Researcher: The site on the bacterial protein ApaG has an isoleucine out on a loop, beside a sheet of strands. How does a 68-residue minibinder meet it?
The target sequence is: MDSFTTKTYSEITHAIRVSATPFFIDEESSHEQSQYLWAYQIRIENLSPHEVQLKRRHWEILDAYGHKQLIDGDGIIGQQPTIKPGDAIEYTSSAPLPTPSGVMQGYYVMVSNTGEELEVTIPAFSLDSPYQARIIN
The starting binder is: QAQRILNGIARGGYYEKLSPEQKKAFVESLRAMREAEEKNSEPDDPAIMEELKKYFSPEELEAYLKQQ

In silico complex, binder last:
């Protein structure tokens, strides 16, 4: 199996591009114990003419049982970075689930240098693994 | 710092090419990042870097930092 399963999801809101690239970490997952782990890289690119500061994050994580986990917190990785026009930031984090598949989505709350508060969409992306149920068409 | 190294590994698709020990160190670093986020605090970068240095050479770490 080659590099086939990696996919980047992207969405632009208020001229801010958010991209998410998840990948499954098989070596640190246990199908027998129903423990599944993904890494995901987020890239946030400021395509606007205004400097923005990331203030808060909101995530919704849905597992294959239909259970939803909500995360609402300040910043990302303990910081509230400022992104200049034409600049981007990236960070990598992880998502453990009790199911072999799931979906993540959410938004960031940012403030522009004009004082405007912006809700910037995080594209919905699938968390896929070799252990997930096959879809019959 | 540690997050930049993790970004380099993730961005380039290098994770799949890591040795088993390197993959474990990468995941432990991600766990530390997630735990800090849950406490709404900054991660312990020196501690994470110390663990990464056990399994990655200085040359490898520098290469991942340049993936910015």
């Amino acid at each position: 199996m080659d590099s086939f399963t990696t996919k980047t999801y992207s969405e632009i809101t208020h001229a801010i591009r958010v991209s998410a690239t998840p990948f499954f970490i098989d070596e640190e997952s246990s199908h027998e114990q129903s423990q599944y782990l993904w890494a995901y890289q987020i890239r946030i690119e400021n395509l606007s003419p205004h400097e923005v500061q990331l203030k808060r994050r909101h995530w919704e994580i849905l597992d294959a049982y239909g259970h939803k986990q909500l995360i609402d917190g300040d910043g990302i990785i303990g910081q509230q970075p400022t992104i200049k026009p034409g600049d981007a930031i990236e960070y990598t984090s992880s998502a453990p689930l009790p199911t072999p598949s799931g979906v993540m989505q959410g938004y960031y709350v940012m403030v522009s240098n004009t004082g405007e508060e912006l809700e910037v969409t995080i594209p919905a992306f699938s968390l896929d693994s070799p252990y997930q149920a096959r879809i019959i068409n | 710092q540690a997050q930049r190294i993790l970004n380099g590994i993730a961005r380039g698709g290098y994770y799949e090419k890591l040795s088993p020990e390197q993959k474990k160190a990468f995941v432990e670093s991600l766990r530390a990042m997630r735990e800090a986020e849950e406490k709404n605090s900054e991660p312990d970068d020196p501690a994470i870097m110390e663990e990464l240095k056990k399994y990655f050479s200085p040359e490898e770490l520098e290469a991942y930092l340049k993936q910015q």

Modeller: That is the target's Ile77, and the binder gathers Met33, Glu37 and Pro43 around it. The binder's first helix lies against target Phe23, Gln41 and the strand from Glu90 to Thr92. Its second helix runs from target Glu27 across the sheet to Arg57. Every structure and outcome here is a computer prediction, based on how a model rates the interface, and none is measured.

Researcher: What happens with V27D+E37A, both in the binder's second helix?

Modeller: This mutant is predicted to bind far worse than the starting design, and the model cannot place it reliably. Binder Val27 originally rests against target Ile25, Glu28 and Leu37, so aspartate would bring a negative charge near an acidic residue. Binder Glu37 lies against target Arg57 and Ile77 and hydrogen-bonds to the Ile77 backbone, a bond that alanine's side chain cannot make. Either edit could be responsible.

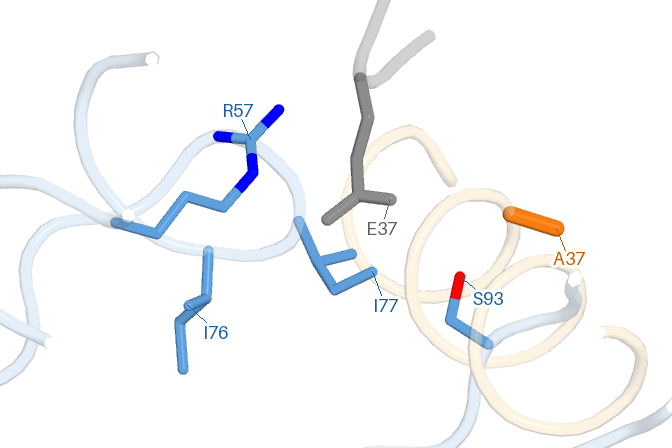
E37A near target Arg57, Ile76, Ile77 and Ser93, with the mutant laid onto the earlier pose, the old side chain gray, the new one orange and target residues blue. Each close-up shows one of several predicted models, with close polar atoms joined by dashes; only those that persist from model to model count as bonds in the text.

Researcher: And E37M alone?

Modeller: It ranks far lower than the start, with no dependable placement. Methionine has the length to reach target Ile77, but it lacks glutamate's carboxylate. That suggests nonpolar contact is not enough in a spot that also offers an arginine and a backbone group to pair with.

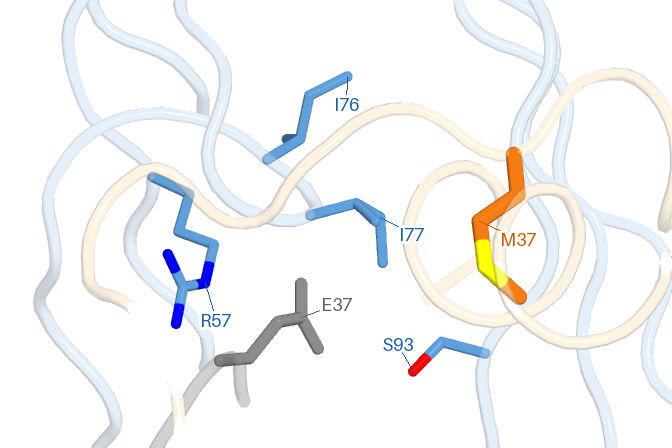
E37M laid onto the earlier pose, with target Arg57, Ile76, Ile77 and Ser93.

Researcher: What about E16V, in the loop after the binder's first helix?

Modeller: Predicted binding is far worse, and the pose becomes uncertain. Binder Glu16 sits near target Glu27, so removing a like charge might seem helpful. The contacts don't explain the drop, though a branched, nonpolar residue may suit this loop poorly.

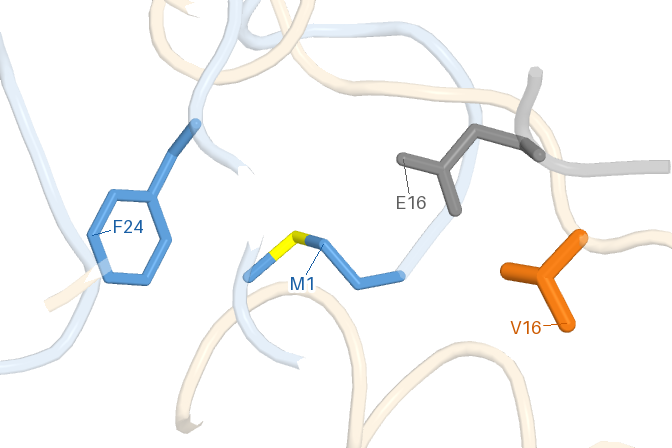
E16V laid onto the earlier pose, with target Met1 and Phe24.

Researcher: How does E37I compare with the starting design?

Modeller: It also ranks far lower, without a trustworthy pose. Isoleucine could in principle nestle against target Ile77, but its side chain can neither hydrogen-bond nor complement Arg57. As with methionine, the likely cost is the missing acidic group.

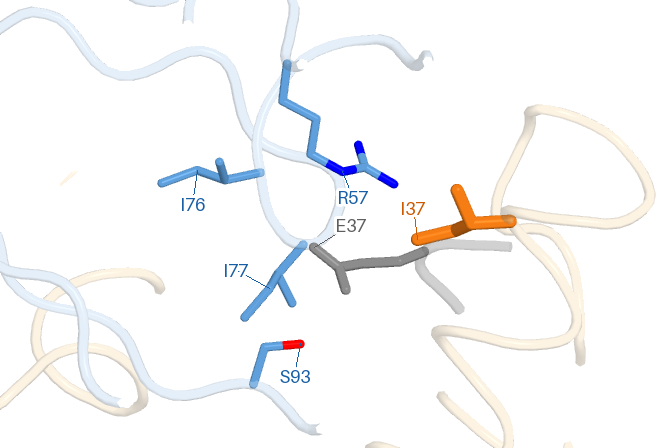
E37I with target Arg57, Ile76, Ile77 and Ser93.

Researcher: Take E42I, in the loop after the second helix.

Modeller: The ranking is about the same, so the starting design stays the current lead. Binder Glu42 rests on target Gly78, which isoleucine only grazes. Elsewhere, binder Asn7 trades hydrogen bonds to the backbone of target Glu90 and Thr92 for new ones to Gln41 and Glu90. Binder Ala10 loses touch with target Gln41, and the Glu28 residues of the two chains come close. These changes may cancel, and the charge at position 42 appears dispensable.

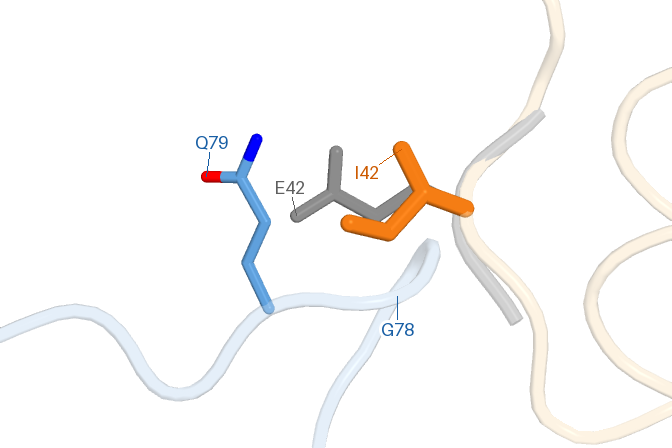
E42I with target Gly78 and Gln79.

Researcher: What does Q3E do, near the start of the first helix?

Modeller: That mutant is predicted to bind worse, and its placement is unsure. Binder Gln3 lies against target Tyr91 and hydrogen-bonds to the backbone of Thr92. Glutamate has nearly the same shape, but it cannot donate a hydrogen bond as the amide can, and it adds negative charge near target Glu90. Either difference could matter.

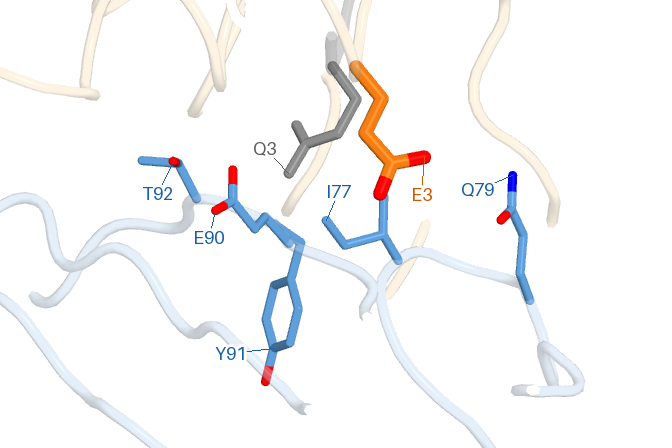
Q3E with target Ile77, Gln79, Glu90, Tyr91 and Thr92.

Researcher: And V27N, in the second helix?

Modeller: It ranks higher than the start and becomes the current lead. Asparagine gives up valine's contacts with target Ile25 and Leu37 but stays against Glu28, where a neutral polar group may be more comfortable. Binder Tyr15 now leans on target Glu27, and binder Asn40 gains a hydrogen bond to Arg57, while binder Glu37 loses its bond to the Ile77 backbone. The benefit may therefore come partly from a small resettling of the interface.

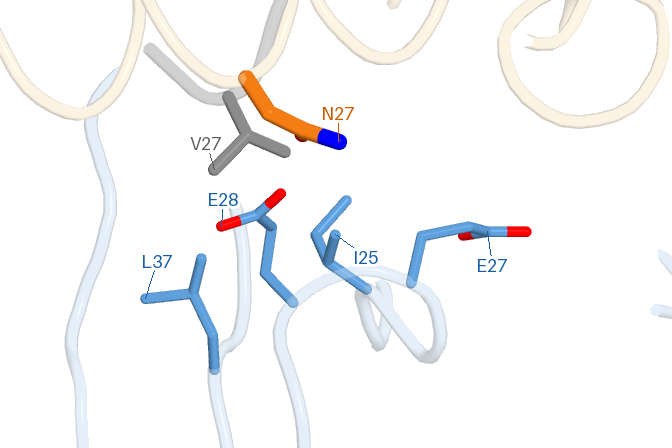
V27N with target Ile25, Glu27, Glu28 and Leu37.

Researcher: With Asn27 in place, what does E37D give?

Modeller: Predicted binding is essentially unchanged, and the edit is not kept. In the current lead, binder Glu37 touches target Ile77 and hydrogen-bonds to Ser93, with a backbone hydrogen bond to Arg57 as well. The shorter aspartate keeps the Ile77 contact and that Arg57 bond. It loses Ser93 but gains a salt bridge to Arg57 and a hydrogen bond to the Ile77 backbone, which looks like an even exchange.

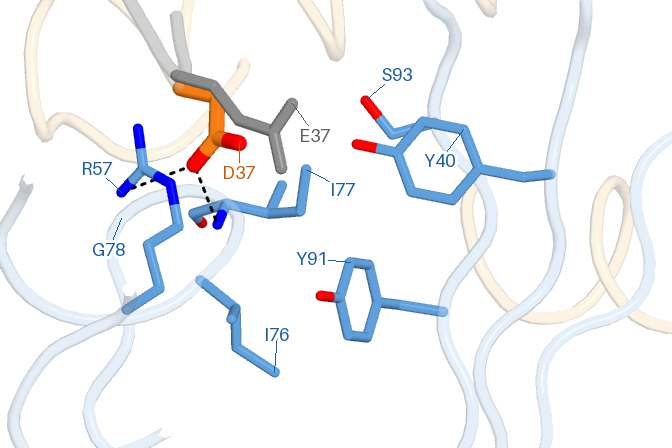
E37D with target Tyr40, Arg57, Ile76, Ile77, Gly78, Tyr91 and Ser93.

Researcher: How about R31M, midway along the second helix?

Modeller: This one falls far below the current lead in the ranking. Binder Arg31 only brushes target Glu28, and methionine makes similarly faint contact with Glu28 and Leu37. Such small differences don't account for the size of the drop. Losing a positive charge near the target's acidic loop is one possible reason.

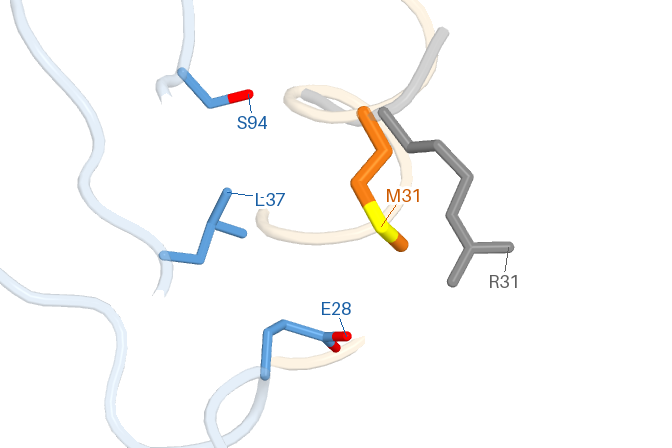
R31M with target Glu28, Leu37 and Ser94.

Researcher: What about F26Y, in the same helix?

Modeller: The mutant is predicted to bind far worse, and the model finds no convincing arrangement for it. In the current lead, binder Phe26 sits against target Phe23. Tyrosine keeps the ring but adds a hydroxyl, which needs room and a polar partner. It may find neither, whether at the interface or between the binder's own helices.

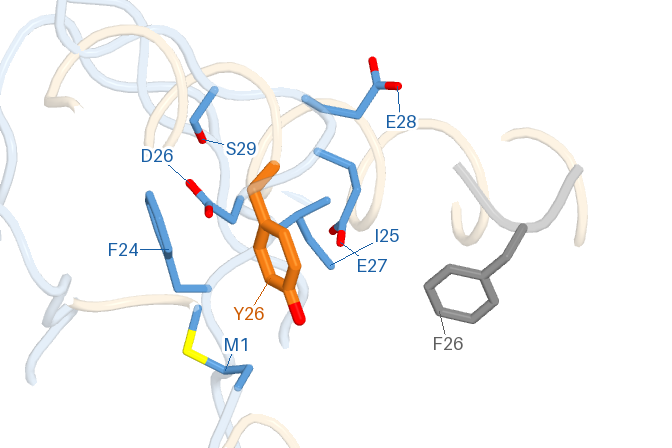
F26Y laid onto the earlier pose, with target Met1, Phe24, Ile25, Asp26, Glu27, Glu28 and Ser29.

Researcher: And G13R, just past the first helix?

Modeller: It ranks far lower, with no reliable pose. Binder Gly13 has no consistent contact with the target, so no lost interaction explains this. Glycine can adopt backbone angles that other residues find costly, and the turn out of the helix may depend on that freedom.

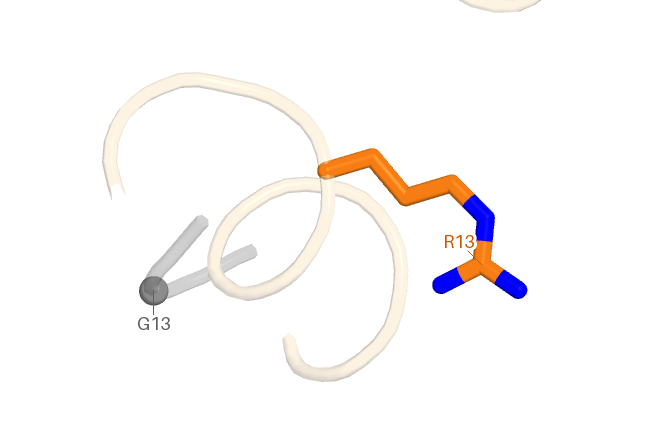
G13R laid onto the earlier pose, with no target residue near enough to be drawn.

Researcher: What comes of A10L+E42P, in the first helix and the loop after the second?

Modeller: Together they are predicted to bind better, and both join Asn27 in the current lead. Binder Ala10 touches target Phe23 and Gln41, whereas leucine reaches Phe23 and Thr92. Binder Tyr15 and Phe26 both lose contact with Phe23, so leucine seems to take over covering that ring. At binder position 42, glutamate touches target Gly78 and Gln79, while proline keeps only Gly78 and may stiffen the loop. Neither edit appears alone, so the credit cannot be divided.

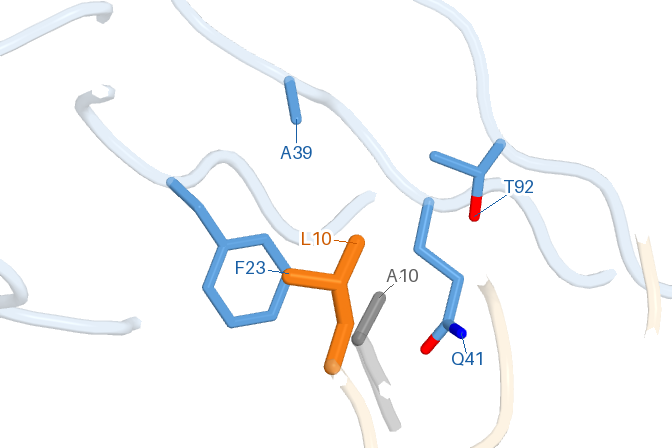
A10L with target Phe23, Ala39, Gln41 and Thr92.

Researcher: What does E37D do in this background?

Modeller: Here it ranks higher, and Asp37 is carried forward. In the preceding lead, binder Glu37 lies against target Arg57 and Ile77, with a backbone hydrogen bond and a salt bridge to Arg57 and a hydrogen bond to Ser93. Aspartate keeps everything but the salt bridge and adds a hydrogen bond to the Ile77 backbone. Binder Ala36 also meets target Ile77, and binder Asn40 settles against Asp74. The shorter side chain may let the helix end sit closer. Since the same edit is neutral without Leu10 and Pro42, its value appears to depend on context.

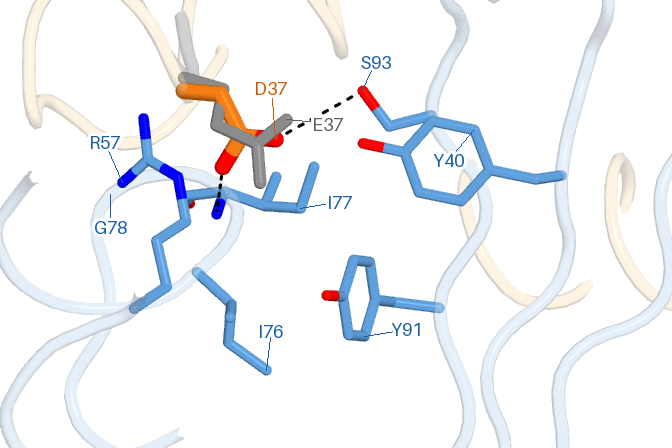
E37D with target Tyr40, Arg57, Ile76, Ile77, Gly78, Tyr91 and Ser93.

Researcher: And E38I+N40S, where the second helix runs into the loop?

Modeller: Predicted binding is far worse than for the current lead, and the placement is no longer dependable. Binder Glu38 only skims target Arg57, though isoleucine would remove a complementary charge there. Binder Asn40 rests on target Asp74 and hydrogen-bonds to its backbone, which serine may be too short to reach. The pair doesn't reveal which edit matters more.

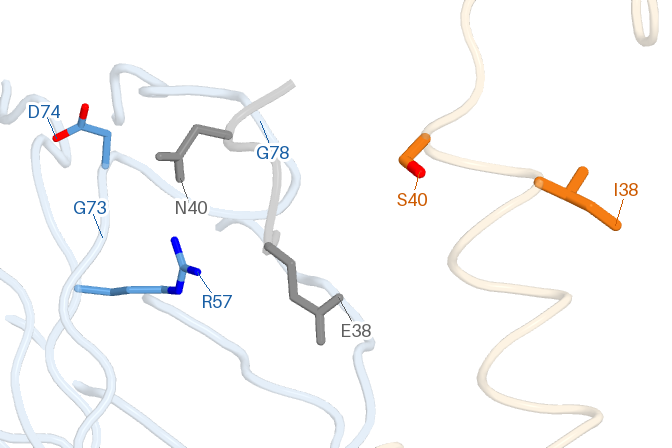
N40S and E38I laid onto the earlier pose, with target Arg57, Gly73, Asp74 and Gly78.

Researcher: What about S41H, in that loop?

Modeller: This mutant ranks far lower, and the model cannot settle on a pose. Binder Ser41 makes only glancing contact with target Ile77 and Gly78. A histidine ring might crowd that spot or alter the shape of the binder's loop, but the contacts leave the cause open.

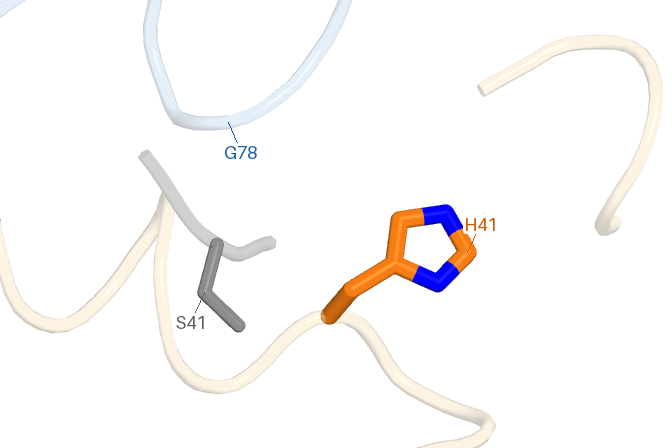
S41H laid onto the earlier pose, with target Gly78.

Researcher: And the combination E16P+S41H?

Modeller: It is predicted to bind far worse, and the binder shifts on the target. Binder Glu16 touches target Met1 and sits near Glu27, while proline holds no lasting contact. His41 lands on target Arg17, away from serine's neighbors Ile77 and Gly78. Binder Tyr15 loses its contact and hydrogen bond with target Glu27, and binder Ala36 leaves Ile77. S41H already ranks far lower alone, so proline's own effect is unclear.

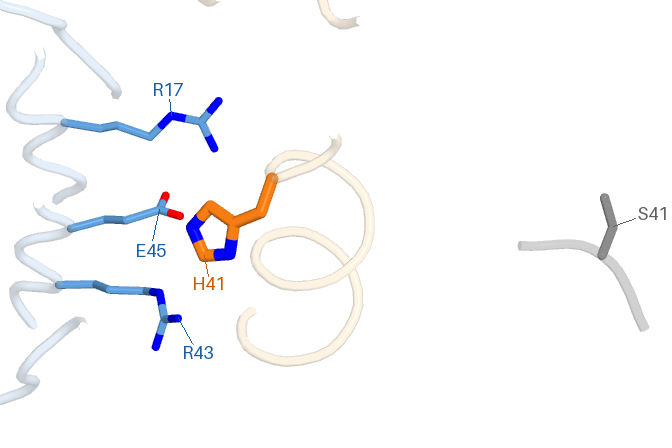
S41H with target Arg17, Arg43 and Glu45, the old binder laid onto the new pose.

Researcher: Which design comes out best overall?

Modeller: The one carrying A10L+V27N+E37D+E42P. It is predicted to bind far better than the start, with a confidently modelled interface.
Its sequence is: QAQRILNGILRGGYYEKLSPEQKKAFNESLRAMREADEKNSPPDDPAIMEELKKYFSPEELEAYLKQQ

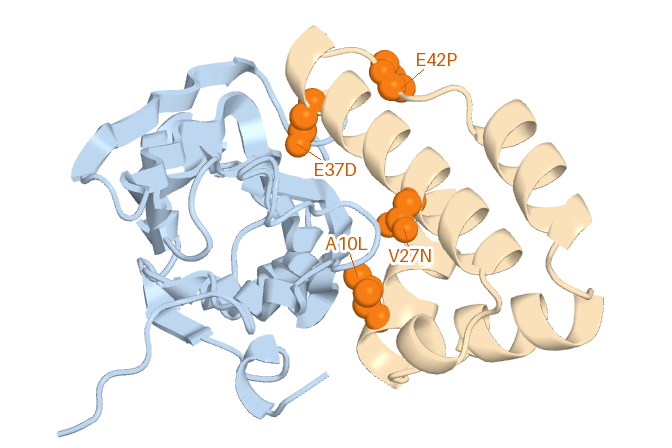
The whole final complex, with the target pale blue, the binder pale orange and side chains that differ from the start as orange spheres.

Researcher: So what does this target want from a binder?

Modeller: At the target's Arg57, Ile77 and Ser93, the predictions favor an acidic side chain at binder position 37, with aspartate ahead in the final background. Binder Met33, Ala36 and Pro43 supply nonpolar contact around Ile77, and Asn40 bonds to the backbone of target Asp74.

On the sheet, the favored design uses the amides of binder Gln3 and Asn7 to hydrogen-bond with target Thr92, and binder Arg11 pairs with Glu90. Binder Leu30 covers target Ala39, Ser93 and Ser94, and binder Arg34 bonds to Ser94. Binder Leu10 covers target Phe23, though its benefit is seen only together with Pro42.

At the target's acidic Glu27 and Glu28, the predictions favor polar or positive partners: binder Tyr15, Lys23, Asn27 and Arg31. They disfavor methionine or isoleucine at binder position 37, glutamate at 3, tyrosine at 26 and methionine at 31. They also favor keeping the binder's loop residues Gly13, Glu16 and Ser41, whose replacements rank far lower even though their own contacts look minor or unhelpful.